Interviewer: The target is a DUF2750 domain-containing protein, with this sequence: MSTVEIEVANFYREVAQTQTIWSIKDDVGFPAPIGGKGKRAMPFWSSKARAAEEIANVPSFKGFEPVAIAWDVFTQQMLPGMERDGLLAGVNWSSITAVSVDVTPSELKASVEQAVQQ

The starting minibinder is: MDKEQFDKFKKLLMEEKDIKDEEEAERKAKRFYKRLVASLGAEEVKKMSAEELVEKAKEITFNF

Computed backbone of the complex, before any changes:
């Protein structure tokens, strides 16, 4: 498996196990930058350490802090807002290992929930 | 940075988001402005009206 495939699989498994998804936030909200495919995407990580590492390595993330989001808060509250705004979800983005996978919020939810059942 | 543009941007944000505290408005406007520069570049931001800046700031930020 490639590094990308491993990190995406780790994302779903770790979120399923911890029931926590990580993002980054400042005092005005979550970042939703326009990605290379012309769609806005929000970054998510399966651990605090991954989020903190990407903040440290990406100049445009300076000033953000990792934030833990309970899985039920993500699925019940955050996901509907992301769908309303047409946002994609970045999965374990890493400038160091070149992970840049984006999925729809519904795909992210389905994949994590499938990992729970296994 | 154009002070007249920034002050107008801040005023519009205060109205849009119902912010009454001046220190809060200044802090948040600076944070949004920084995001706009990171997203669009300083030269593009300089060309935009305060109204355009407010709309773009909302576009690149998510809250639920």
């Amino acid at each position: 498996m490639s590094t990308v495939e491993i990190e995406v699989a780790n994302f779903y498994r770790e979120v399923a196990q911890t029931q926590t998804i990580w993002s980054i936030k400042d005092d005005v909200g979550f970042p939703a930058p326009i990605g290379g495919k012309g769609k806005r995407a929000m970054p998510f990580w399966s651990s605090k350490a991954r989020a903190a590492e990407e903040i440290a390595n990406v100049p445009s993330f300076k000033g953000f802090e990792p934030v833990a989001i309970a899985w039920d808060v993500f699925t019940q509250q955050m996901l509907p807002g992301m769908e309303r705004d047409g946002l994609l979800a970045g999965v374990n983005w890493s400038s160091i290992t070149a992970v840049s996978v984006d999925v729809t919020p519904s795909e992210l939810k389905a994949s994590v929930e499938q990992a729970v059942q296994q | 940075m154009d002070k007249e543009q920034f002050d107008k941007f801040k005023k519009l944000l205060m109205e849009e988001k119902d912010i009454k505290d001046e220190e809060e408005a200044e802090r948040k406007a600076k944070r949004f402005y920084k995001r706009l520069v990171a997203s669009l570049g300083a030269e593009e931001v300089k060309k935009m009206s305060a109204e355009e800046l407010v709309e773009k700031a909302k576009e690149i930020t998510f809250n639920f």

Designer: Every structure and outcome here is computed, and nothing is measured.

Interviewer: The first step is R31E, in the binder's second helix. The arginine forms a salt bridge with target D26, touches V28 and G63, and hydrogen-bonds to the K62 backbone.

Designer: It ranks lower than the start, and no reliable pose emerges. Glutamate probably repels the aspartate that arginine attracts.

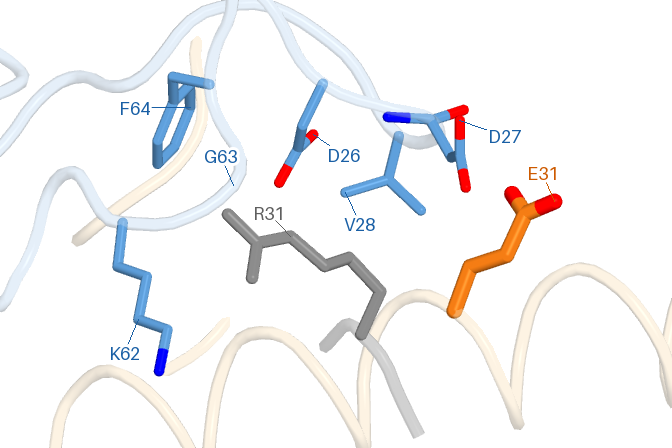
R31E near target D26, V28 and K62, with the old side chain gray, the new one orange and the target blue. Only one of the repeated predictions is pictured each time, with dashes for its possible hydrogen bonds; the text counts only contacts that most of the models share.

Interviewer: What about F62Y, in the binder's tail? The phenylalanine pairs backbones with target F30 and nestles among M42, M78, G81, M82 and L87.

Designer: That is predicted to be advantageous, and becomes the incumbent. Tyrosine keeps most of those contacts and hydrogen-bonds to the target's M78 backbone, which may explain the gain.

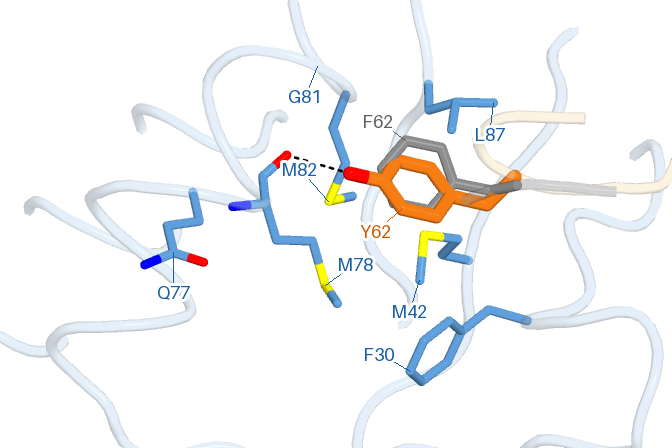
F62Y among target F30, M42, M78 and M82.

Interviewer: Next is F32L, where the second helix rests a ring against target V28.

Designer: It is expected to hurt badly, leaving the placement uncertain. Leucine is also hydrophobic, so the ring's size or flat shape may matter.

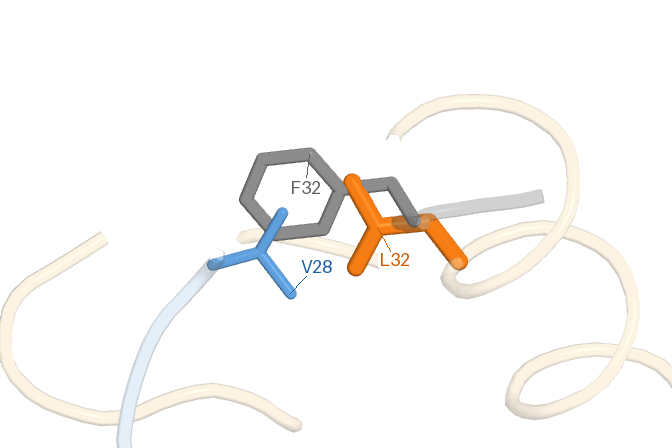
F32L beside target V28.

Interviewer: Binder K28 also leans on target V28. How does K28E fare?

Designer: It ranks far lower, with no dependable pose. An acid may be unwelcome so near the target's D26 and D27.

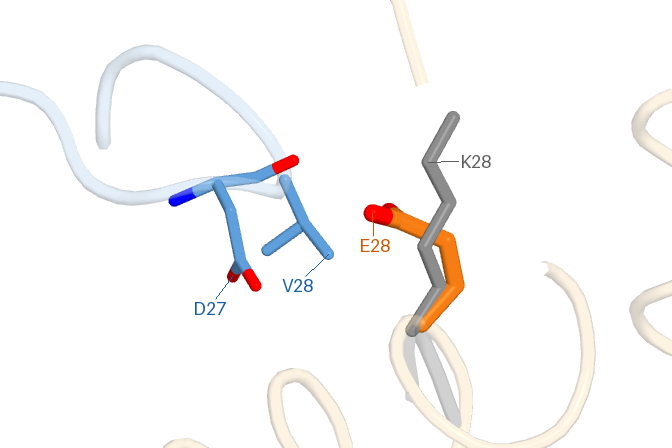
K28E, overlaid on the earlier design's pose, near target D27 and V28.

Interviewer: And E59I, in the fourth helix? The glutamate touches target I34 and R40.

Designer: The swap is predicted to impair binding severely, and the docking is unclear. A branched, nonpolar residue may suit the charged R40 poorly.

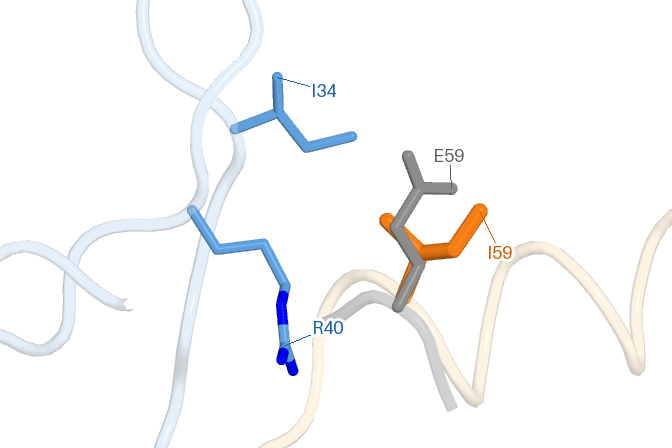
E59I near target I34 and R40.

Interviewer: R27I replaces a second-helix arginine that forms a salt bridge with target D27.

Designer: It is predicted to be very damaging, and no convincing complex forms. Isoleucine cannot pair with an acid, which is the likely cost.

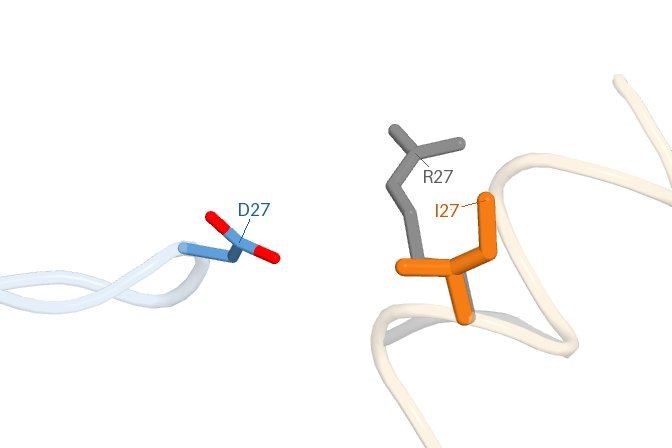
R27I beside target D27.

Interviewer: What about R31K, at the arginine reaching target D26, V28, G63 and the K62 backbone?

Designer: Lysine ranks lower and has no trustworthy pose. Charge alone seems insufficient; arginine's broad tip can offer hydrogen bonds in several directions.

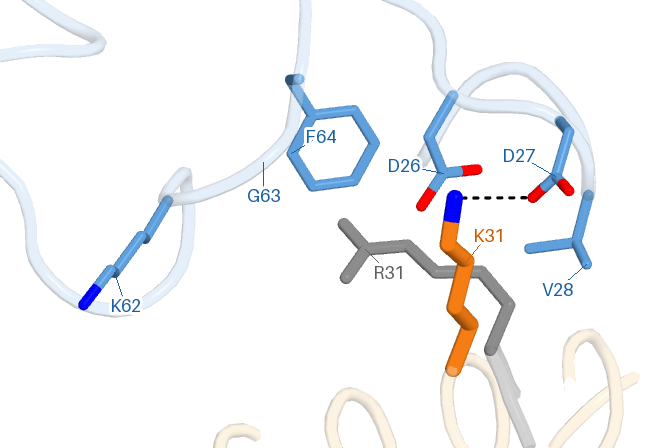
R31K near target D26, V28 and K62.

Interviewer: Then comes K28N, at the lysine lying against target V28.

Designer: Expect it to hurt greatly, with the pose unresolved. Asparagine is neutral, so repulsion cannot be the whole story here. Lysine's length, its charge or both probably count.

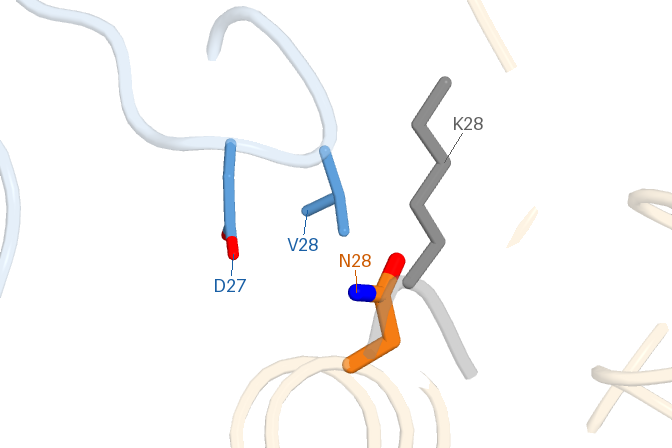
K28N near target D27 and V28.

Interviewer: This step combines R31Q, A38L and E59S. Binder R31 holds target D26 and its neighbors, A38 touches S60, and E59 meets I34 and R40.

Designer: Together they are predicted to be tolerated, and the incumbent stays. The binder shifts: Q31 hydrogen-bonds to target D26 and D27, L38 meets P33, F61 and the I34 backbone, and S59 only grazes R40. New contacts may offset lost ones, but no swap can be judged alone.

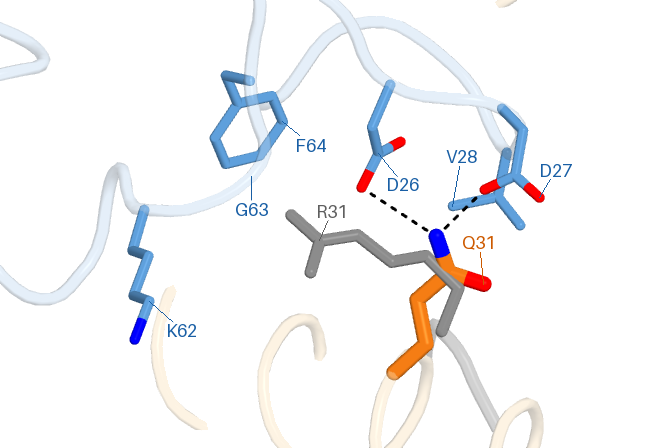
R31Q near target D26, D27 and V28.

Interviewer: How about F32Y, at the ring against target V28?

Designer: This is predicted to improve binding and is carried forward. Tyrosine keeps the V28 contact, while binder K34 and R35 gain hydrogen bonds to the target backbone. The hydroxyl has no evident target partner, so the benefit may be indirect.

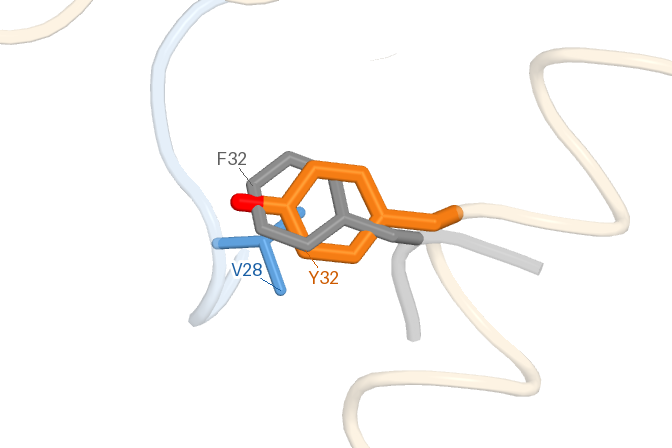
F32Y beside target V28.

Interviewer: S39L changes a second-helix serine with no steady target contact.

Designer: It ranks far lower. Leucine reaches target S60, but binder K34 and R35 lose those new hydrogen bonds. The extra bulk may nudge the helix out of position.

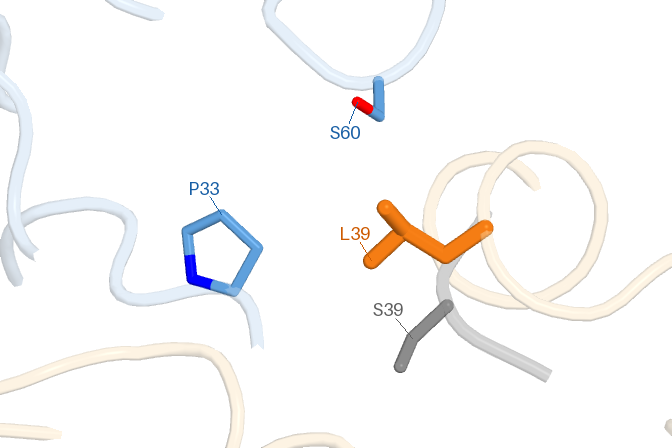
S39L near target P33 and S60.

Interviewer: Now take K28R, Y32F and Y62F together. Binder K28 and Y32 touch target V28, while Y62 now contacts F30, G81, D85 and L87.

Designer: The set is expected to hurt severely, and gives no reliable pose. It undoes both tyrosine gains, and arginine may fit poorly at 28, but the causes cannot be separated.

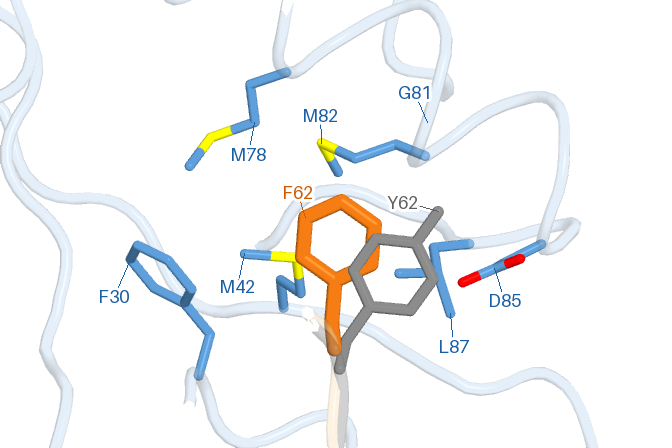
Y62F near target F30, G81, D85 and L87.

Interviewer: What about K17E, in the first helix? That lysine has no regular contact with the target.

Designer: It ranks higher and becomes the incumbent. The glutamate makes no steady target contact either, so the interface doesn't explain the gain.

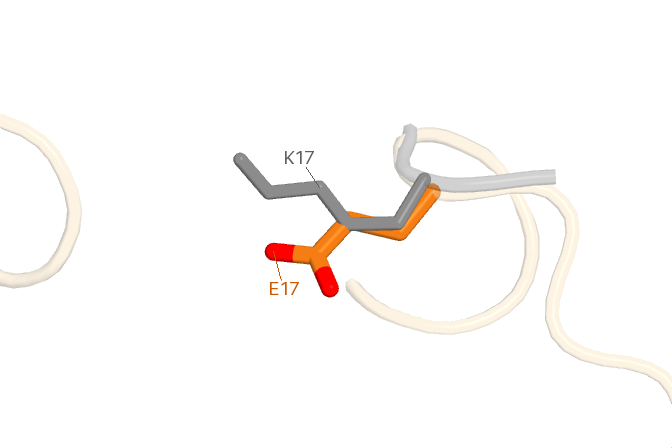
K17E, with no target residue close enough to draw.

Interviewer: F64Y changes the binder's last residue, which sits among target F30, M42, M78 and M82.

Designer: The ranking is about level, so F64 stays. Tyrosine keeps F30 and M78 and reaches V73 and Q77, while binder Y62 trades G81 and D85 for M82. Either ring seems able to cover this patch.

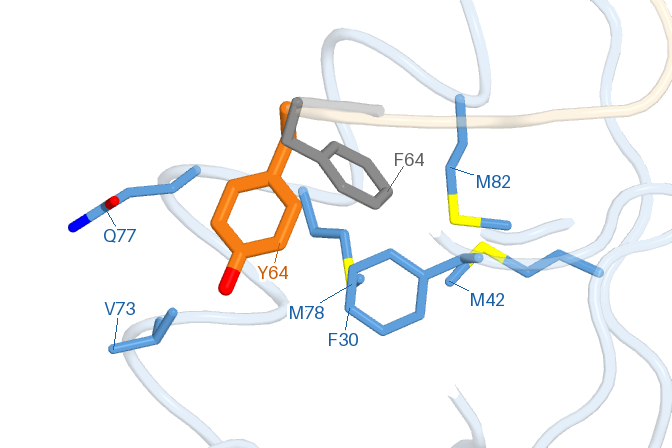
F64Y among target F30, V73, Q77 and M78.

Interviewer: Next come D18G, K34E and I60T. Binder D18 is in a loop without steady target contact. K34 touches target S60 and bonds to the P59 and K62 backbones. I60 pairs backbones with A32 and touches I34.

Designer: The combination is expected to help, and all three are kept. T60 preserves isoleucine's contacts, while G18 and E34 have no steady ones. Binder R31 regains target K62 and G63 but loses a salt bridge to D27. That reseating may contribute, though no single swap earns the credit.

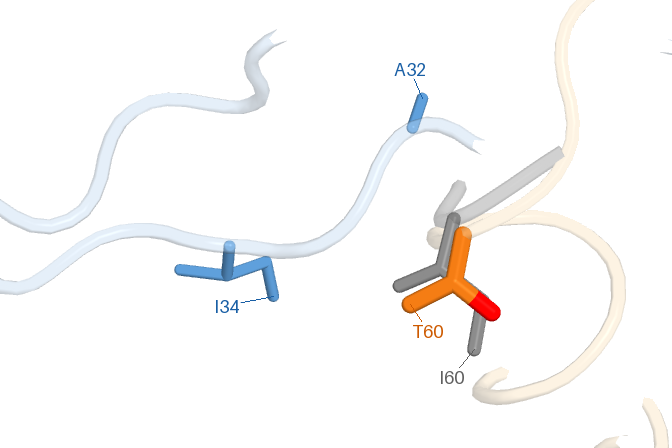
I60T beside target A32 and I34.

Interviewer: And K28L, Y32R and Y62R? Binder K28 and Y32 meet target V28; Y62 touches M42 and L87 and hydrogen-bonds to F30, G81 and D85.

Designer: They are predicted to be highly damaging, leaving the complex ill-defined. Losing the ring at 32 is a plausible cause, given F32L, but this step doesn't isolate it.

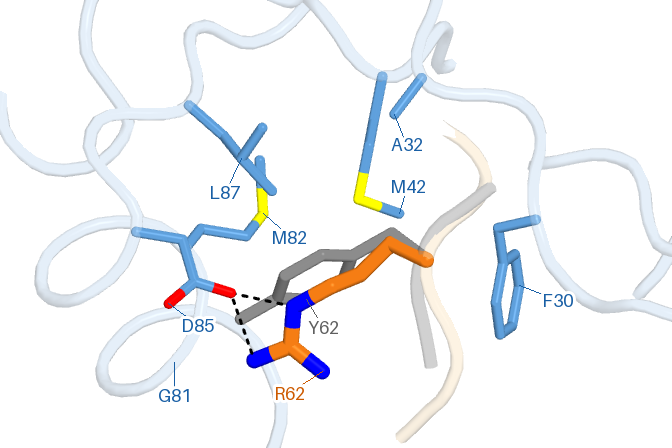
Y62R near target F30, M42, D85 and L87.

Interviewer: What does Y62A do alone, at that tyrosine contacting target F30, M42, G81, D85 and L87?

Designer: It is predicted to be tolerated, though the incumbent keeps tyrosine. Alanine retains the F30 backbone bond and the M42 contact, and binder F64 takes over G81 and L87. The neighboring ring apparently compensates.

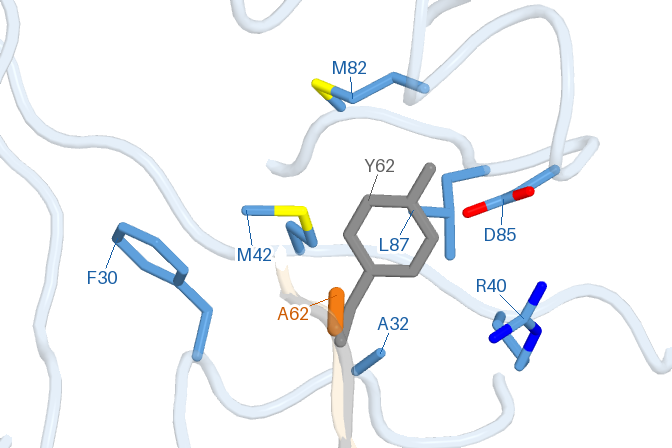
Y62A near target F30, M42, D85 and L87.

Interviewer: Y32L replaces the tyrosine against target V28.

Designer: It ranks far lower. Leucine still touches V28, but binder R31 loses target K62 and G63, and R35 loses V28. The ring may help position those arginines.

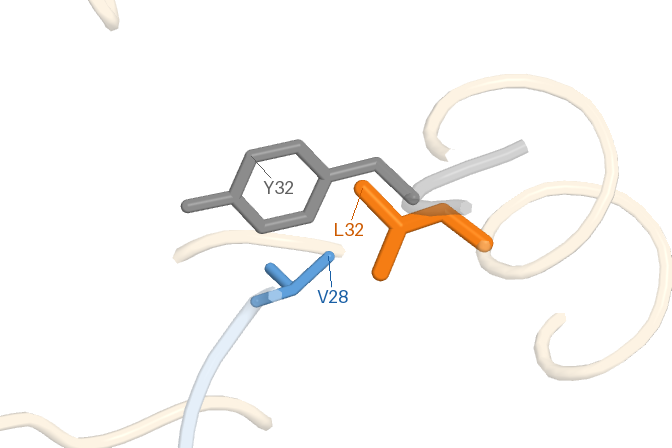
Y32L beside target V28.

Interviewer: And F64L, at the ring among target F30, M42, M78 and M82?

Designer: That is predicted to impair binding. Leucine holds only M78, and binder Y62 loses M42. It is probably too small to span the patch.

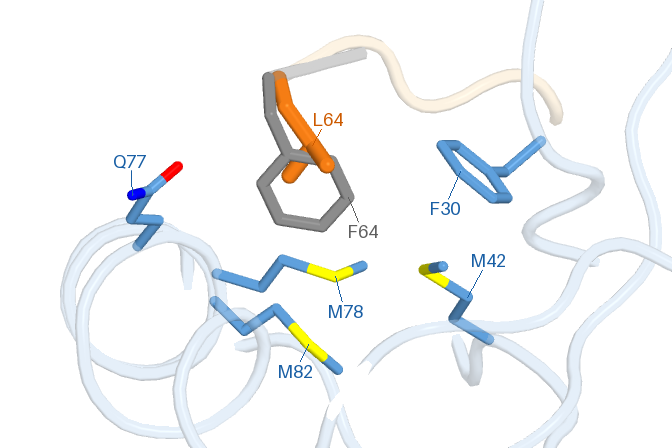
F64L near target F30, M42, M78 and M82.

Interviewer: Which design comes out best?

Designer: The one carrying K17E, D18G, F32Y, K34E, I60T and F62Y. It ranks far above the start, with a confidently predicted interface: MDKEQFDKFKKLLMEEEGIKDEEEAERKAKRYYERLVASLGAEEVKKMSAEELVEKAKETTYNF

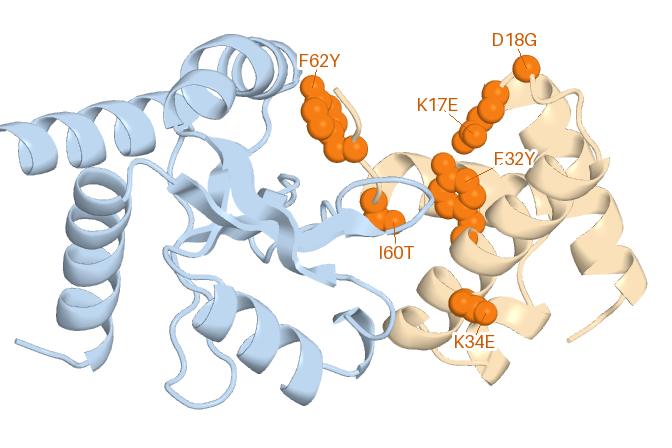
The final complex, with the target pale blue, the binder pale orange and changed side chains as orange spheres.

Interviewer: So what does this target want from a binder?

Designer: The predictions favor a helix presenting arginines at 27, 31 and 35 to the target's acidic D26 and D27. Against target V28, they favor lysine at binder position 28 and an aromatic ring, preferably tyrosine, at 32.

They also favor backbone pairing from binder 60 and 62 to target A32 and F30, and a ring at 64 over F30, M42, M78 and M82. Tyrosine outranks phenylalanine at 62, although alanine is tolerated in the final design, where F64 can cover for it.

The swaps to avoid, by these predictions, are leucine at 32, 39 or 64, isoleucine at 27 or 59, glutamate or asparagine at 28, and glutamate or lysine at 31.